Q: How does a binder cover a surface where greasy side chains lie beside acidic ones, which are costly to bury without a polar partner? That is the problem at this largely helical site on a Sel1 repeat family protein from Alphaproteobacteria.

The target sequence is: MAKLEVKYIEKHLKSADAGVADDQFRAGLLYSTGEGVPQDLVTAHKWFNLAAMNGIEEARENRAEISLDMSAQEIAKAQKLAREWIMGR

The starting nanobody is: EVQLVESGGGLVQPGGSLRLSCAASGFTSATLISIGWVRRAPGKGEELVAYIAVWIESTWYADSVKGRFTISADISKNTAYLQMNSLRVEDTAVYYCARLRLTLLSILGIAYWGQGTLVTVSS

Structure prediction before any mutation:
């Protein structure tokens, strides 16, 4: 499968929101690359934060990489969204 | 140190096939997440011919190679591949494996380059 289908994206984003670490990492990749969803680095950073907390070590490096394209305000917003996600579970 | 090492180039007749390999070393496991192949024909600029975003299973091909080239990756071997079929004289180039920035999957987003492997298509 070379192209991303809507059902594929919806499945993995739902799984990320359910707390599945691998899919939180995939969500970070989807939003950072803009493959299948509009690029959104704040949302990507949030998902990489959550994936890293759940043991996906690669997420730390990818979070650092995308941060080079983000303002301090955007990074702070992503950190706040990650905290809010945790608190609302 | 980060290294991308290409192999598999050579001389082939039109209509033939070659498989290029790109072995990554000195990287963390995240290195193969966004890998592409770039070619430079004699006297020409760089052309991104394919990329793969491995974890999300997304691939892209330039129109010049679509249907003839296939990119793939084997995370366990930290290696990406470019299968080139139905080769033409205009595919003659030095082929480079490249790590692409996550935020820019294009020729402008190349973060690291390999040394290149020469592919010559000649009758």
């Amino acid at each position: 499968m070379a192209k991303l289908e809507v059902k594929y994206i919806e499945k993995h984003l739902k799984s990320a929101d359910a707390g599945v670490a691998d899919d939180q990492f995939r969500a970070g990749l989807l939003y950072s690359t803009g493959e299948g969803v509009p690029q959104d680095l704040v949302t990507a950073h949030k998902w990489f934060n959550l994936a890293a907390m759940n043991g996906i070590e690669e997420a730390r490096e990818n979070r650092a990489e995308i941060s080079l394209d983000m303002s301090a305000q955007e990074i702070a917003k992503a950190q706040k969204l990650a905290r809010e996600w945790i608190m609302g579970r | 140190e980060v290294q991308l090492v290409e192999s598999g180039g050579g001389l082939v007749q039109p209509g033939g096939s070659l498989r290029l390999s790109c072995a990554a070393s000195g990287f963390t496991s995240a290195t193969l997440i966004s890998i592409g192949w770039v070619r430079r024909a004699p006297g020409k600029g760089e052309e991104l011919v394919a990329y793969i975003a491995v974890w999300i299973e997304s691939t892209w091909y330039a129109d010049s190679v679509k249907g003839r080239f296939t990119i793939s990756a084997d995370i366990s071997k930290n290696t990406a591949y470019l299968q080139m079929n139905s080769l033409r004289v205009e595919d003659t180039a030095v082929y480079y494996c490249a790590r692409l920035r996550l935020t820019l999957l294009s020729i402008l987003g190349i973060a690291y380059w390999g040394q290149g492997t020469l592919v010559t298509v000649s009758s």

A: It has to balance packing against hydrogen bonding and charge. Every structure and binding outcome here is a computed prediction, not a measurement. Numbering runs sequentially along each chain, with no antibody scheme. Replacements are always in the binder, and I mark target residues as such.

Q: In CDR1, binder I33 rests against target F25 and L29, while A53 in CDR2 has no steady contact. Does I33T+A53I leave affinity intact?

A: Predicted affinity actually increases, making this the best design so far. Binder T33 gives up target F25 but hydrogen bonds to target N62, and I53 packs against target T33 and E35. Binder R99 also gains a bond to target N62. Either the polar pairing or the added packing could explain the gain.

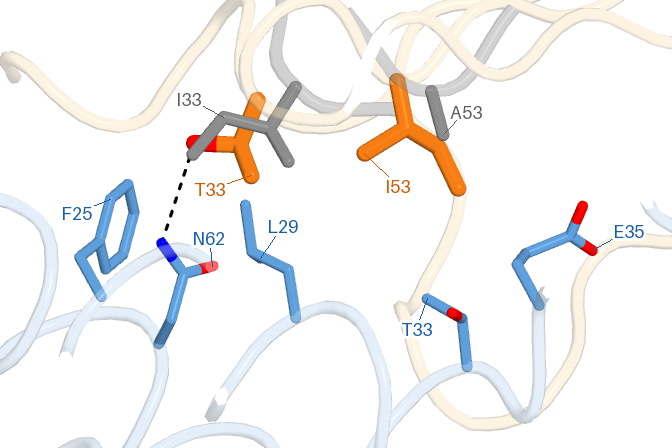
I33T+A53I with target F25, L29, T33, E35 and N62, showing old side chains in gray, new ones in orange and target residues in blue. Here and below, any dashes link polar atoms that lie close in one sampled model; some don't hold up in repeat predictions, and the text doesn't count them.

Q: Binder W55 in CDR2 covers target D22, F25, R26 and L29. R99 in CDR3 bonds to target N62 and forms a salt bridge with target E65. Would dropping W55N+R99Y from the panel mean missing a better binder?

A: No, predicted binding declines sharply. The variant has no reliable pose, so its contacts are unknown. Losing the aromatic surface, the charge pair or both may be responsible.

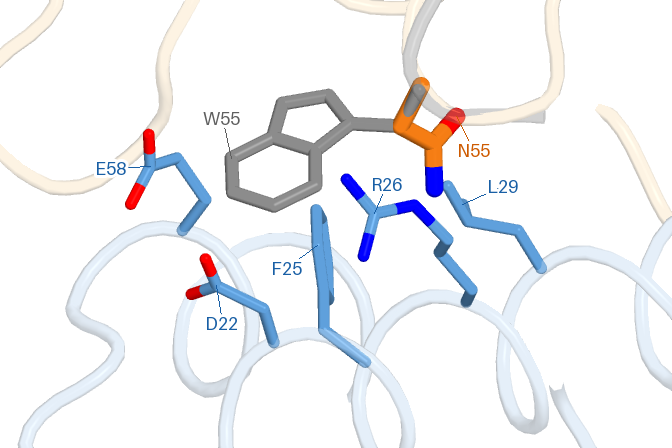
W55N laid onto the earlier design's pose, near target D22, F25, R26, L29 and E58.

Q: Binder T33 touches target L29 and N62, and I56 in CDR2 lies against target R26, L29, L30 and E35. What happens to binding with T33V+I56Q?

A: It is predicted to go down. V33 contacts target F25 and L29 but has no hydroxyl for target N62. Q56 bonds to target E35 and the backbone of target L30, yet packs less widely. The new bonds may not repay those losses.

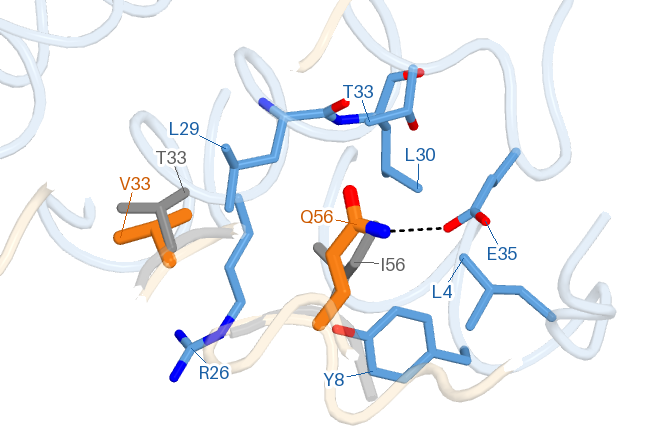
T33V+I56Q, with target Y8, R26, L29, L30 and E35.

Q: Binder E57 in CDR2 only grazes target L4 and Y8, while R101 in CDR3 forms a salt bridge with target D69. Does E57A+R101L still hold on as well?

A: No, it is predicted to hold on far less well, with no dependable bound arrangement. Leucine cannot pair with an acid, which makes the lost bridge the likelier cause, though neither replacement is tested alone.

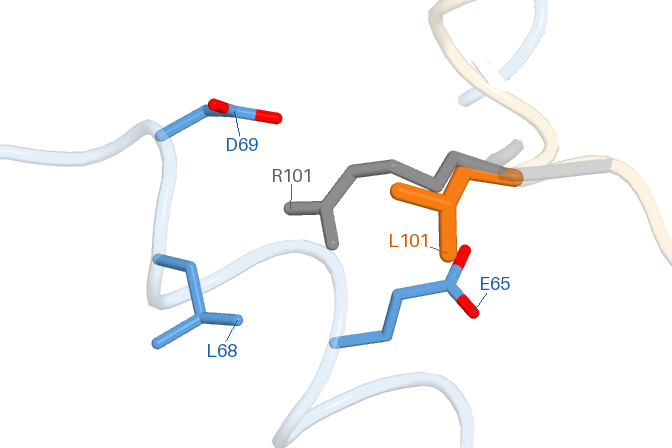
R101L placed on the earlier design's pose, beside target E65, L68 and D69.

Q: Binder A30 in CDR1 meets target E61 through packing and a backbone hydrogen bond. V54 in CDR2 has no lasting contact. Would A30S+V54P help or hurt?

A: It helps in the prediction and becomes the best design so far. S30 adds a side-chain hydrogen bond to target E61, and neighbouring S29 now bonds to that acid too. P54 still makes no steady contact. The extra bonds may be the reason, although proline could also stiffen its loop.

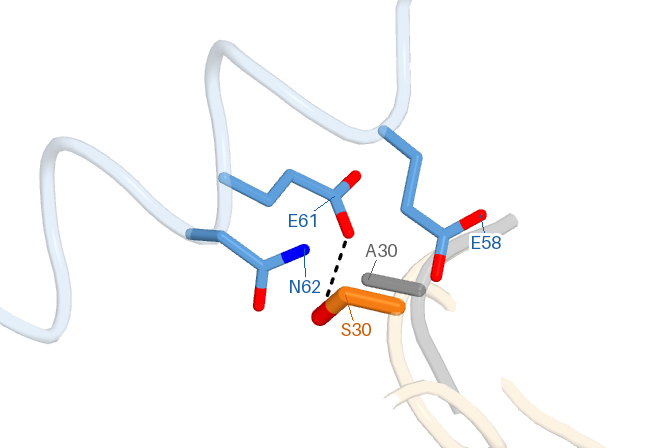
A30S beside target E58, E61 and N62.

Q: Binder T28 and S29, in CDR1, both hydrogen bond to target E61. Which bin does T28A+S29D belong in: stronger, weaker or no change?

A: Essentially no predicted change, so it is not carried forward. A28 hardly reaches target E61. D29 keeps the backbone bond and touches target E58, but brings negative charge near target E57 and E61. This edge of the interface seems tolerant.

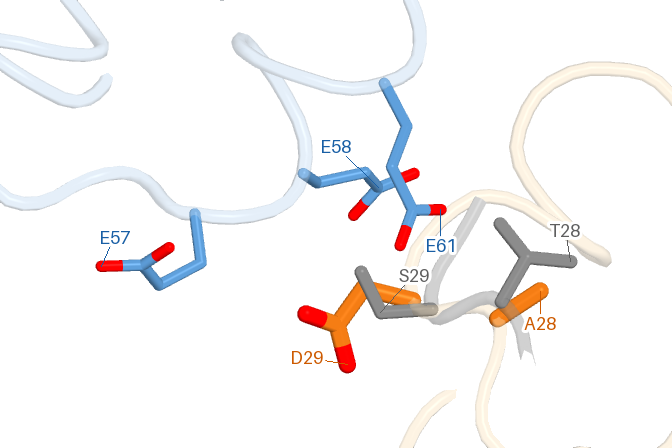
T28A+S29D with target E57, E58 and E61.

Q: Binder E57 skims target L4 and Y8, and L100 in CDR3 just brushes target E65. Does E57W+L100H preserve affinity?

A: No, predicted affinity drops. W57 leans on target K3, H100 remains marginal, and binder W60 loses contact with target M1. The bulky ring may disturb its neighbours, but the contacts offer no clear explanation.

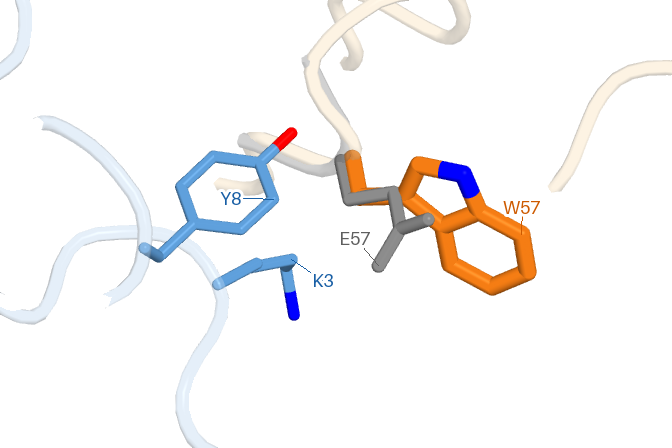
E57W near target K3 and Y8.

Q: Binder T28 bonds to target E61. W55 covers target D22, F25, R26 and L29 and now also bonds to target E58. I'm tempted to skip T28M+W55Y. Would I miss a better binder?

A: No, it is expected to bind about the same. M28 trades a hydrogen bond for packing against target E61. Y55 retains target F25 and L29, the bond to target E58 and a backbone bond to target R26, so a smaller ring appears sufficient.

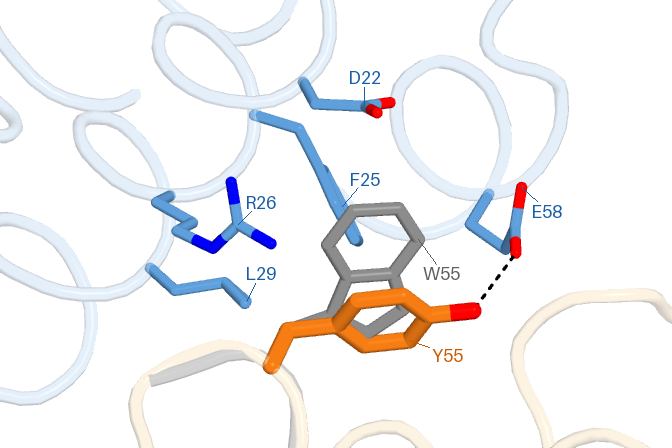
W55Y among target D22, F25, R26, L29 and E58.

Q: Binder S58 in CDR2 hydrogen bonds to target E35, and R99 engages target N62 and E65. What happens to binding with S58Y+R99N?

A: Predicted binding falls steeply, and no trustworthy pose emerges. Asparagine lacks arginine's reach and charge, while tyrosine might crowd serine's spot. Either could contribute.

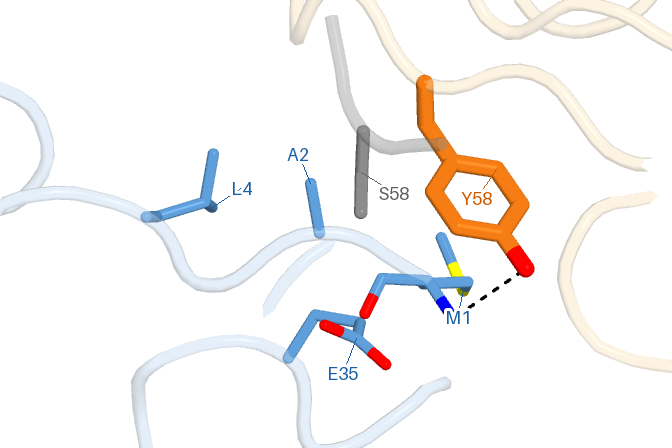
S58Y with target M1, A2, L4 and E35.

Q: Binder W55 spreads over the patch around target F25, and S58 bonds to target E35. Does W55I+S58A hold the target as well as before?

A: Yes, about as well in the model, so the best design so far stands. I55 keeps target F25 and L29 and the backbone bond to target R26, while A58 simply rests against target E35. Neither the aromatic ring nor the hydroxyl looks essential.

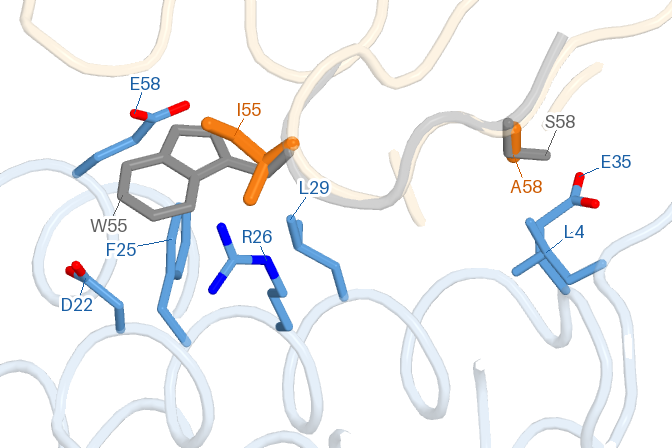
W55I+S58A, with target F25, R26, L29 and E35.

Q: Binder I56 sits against target R26, L29, L30 and E35, with a backbone bond to target Y8. L102 in CDR3 nestles among target L29, S32, T33, F48, N62 and I66. Would I56W+L102H help or hurt?

A: It is predicted to hurt badly. W56 reaches target L4, I9 and H12 but loses the bond to target Y8. H102 bonds to target S32, N62 and E65 while leaving target L29 and F48. These new contacts probably cannot replace a snug aliphatic fit at one or both positions.

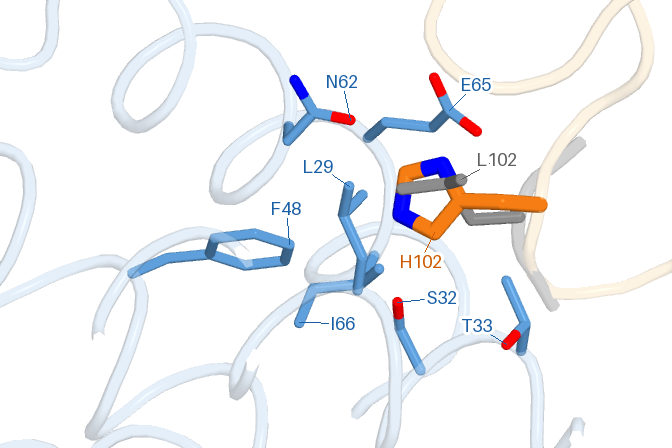
L102H among target L29, S32, T33, F48, N62, E65 and I66.

Q: Binder W55 contacts target D22, F25, R26, L29 and E58, whereas L104 in CDR3 has no steady partner. Is W55A+L104Q stronger, weaker or unchanged?

A: Stronger, by prediction, and it is now the best design so far. A55 keeps only target F25 and the backbone bond to target R26, and Q104 finds no steady partner either. The contacts do not explain the gain. Relief of crowding or a more water-friendly residue at 104 might, but the two are not separated.

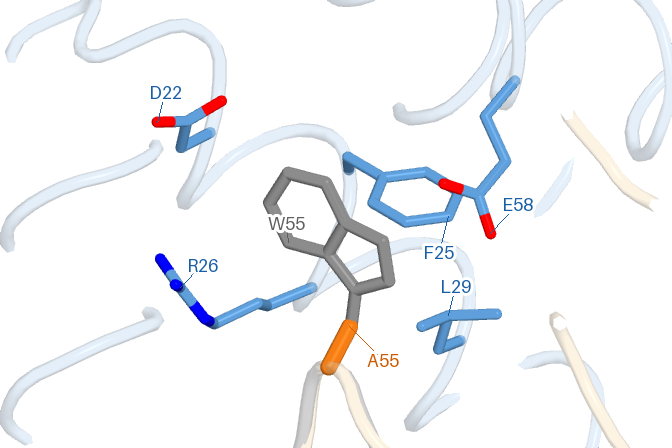
W55A with target D22, F25, R26, L29 and E58.

Q: Binder S58 bonds to target E35, and L100 scarcely meets target E65. Does S58A+L100P leave affinity intact?

A: Yes, predicted affinity is about the same, and the pair is not adopted. A58 packs against target E35, and P100 has no steady contact. Again the serine's hydrogen bond seems dispensable.

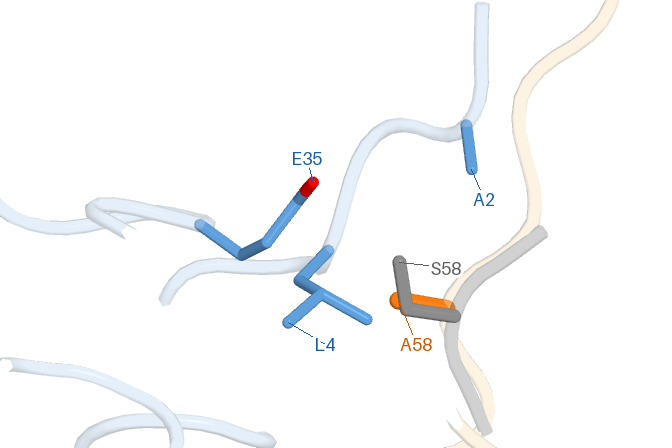
S58A near target A2, L4 and E35.

Q: Binder T33 bonds to target E58 and N62, and S58 to target E35. Would leaving out T33E+S58Y cost me a better binder?

A: No, modelled binding is far weaker. E33 still bonds to target N62 but puts its charge beside target E58, and binder R99 loses its bond to target N62. Y58 finds contacts with target A2, L4 and E35. Repulsion between acids is plausible, though both variants carrying Y58 fare poorly.

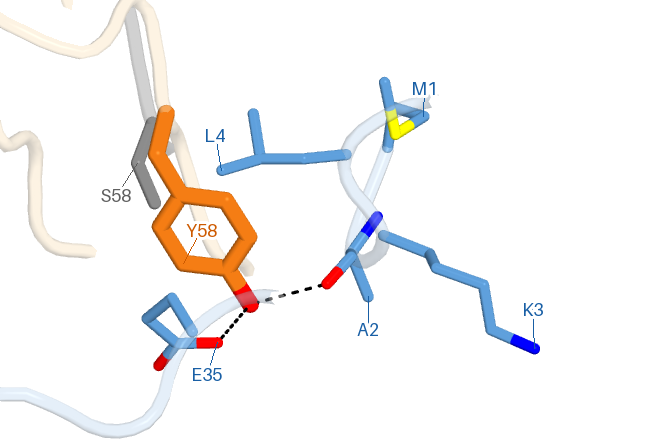
S58Y beside target M1, A2, K3, L4 and E35.

Q: Binder T33 has those same bonds to target E58 and N62, while I107 in CDR3 makes no regular contact. What happens with T33I+I107V?

A: Binding is expected to go down. I33 returns to target F25 and L29, giving up both hydrogen bonds, and V107 has no steady contact. Together with the valine variant at 33, this suggests that the hydroxyl is worth more there than extra hydrophobic packing.

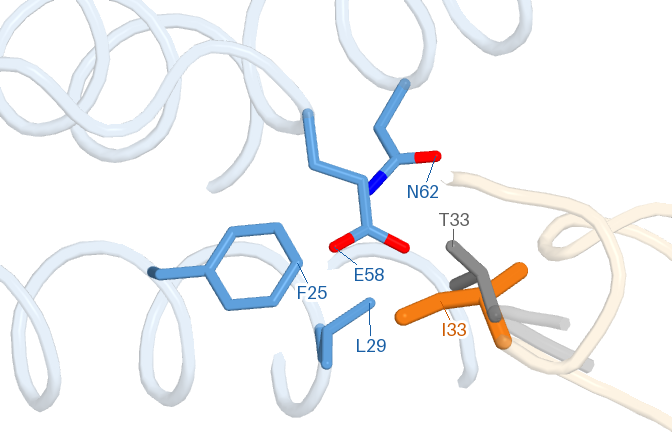
T33I with target F25, L29, E58 and N62.

Q: Binder I56 lies against target R26, L29 and L30, and R99 pairs with target N62 and E65. Does I56D+R99Y hold on as well as before?

A: No, its predicted hold is far weaker, with no credible pose to inspect. Placing a carboxylate against leucines and removing a salt bridge could each be costly.

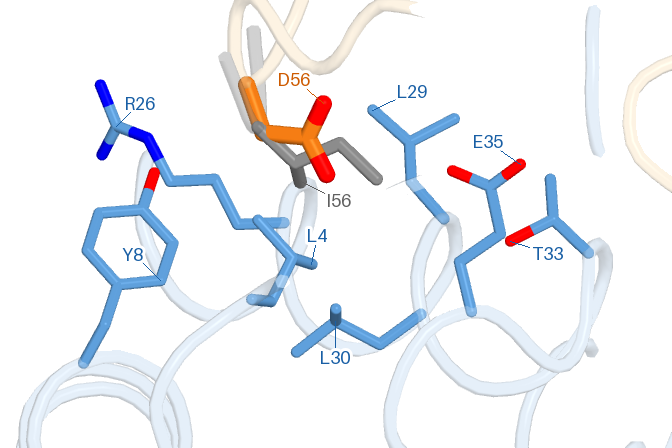
I56D laid onto the earlier design's pose, near target Y8, R26, L29, L30 and E35.

Q: Which design ranks best overall?

A: The one carrying A30S+T33's threonine and the other retained replacements, in full A30S+I33T+A53I+V54P+W55A+L104Q. Its predicted binding is far better than the start's, and its interface is modelled with confidence.

Its sequence is: EVQLVESGGGLVQPGGSLRLSCAASGFTSSTLTSIGWVRRAPGKGEELVAYIIPAIESTWYADSVKGRFTISADISKNTAYLQMNSLRVEDTAVYYCARLRLTQLSILGIAYWGQGTLVTVSS

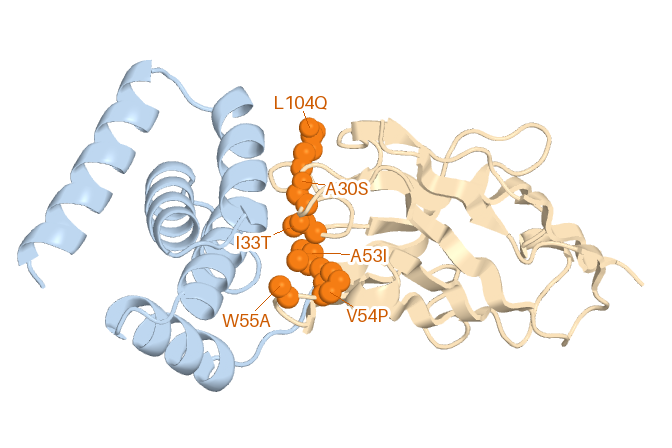
The whole final complex, with the target pale blue, the binder pale orange and side chains that differ from the start as orange spheres.

Q: So what does this target want from a binder?

A: The predictions favor arginines at binder 99 and 101, facing target E65 and D69, and aliphatic side chains at 56 and 102, around target L29. They also favor small hydroxyl residues: threonine at 33 for target E58 and N62, and possibly serine at 30 for target E61. Binder I53 adds packing against target T33. Position 55 can be small, keeping its backbone bond to target R26, and 28 and 29 tolerate some change.

The predictions argue against removing the arginines, putting polar or oversized residues at 56 and 102, or making 33 acidic or purely hydrophobic. At 58, alanine is tolerated while tyrosine is suspect. Because the replacements all come in pairs, each of these preferences remains an inference.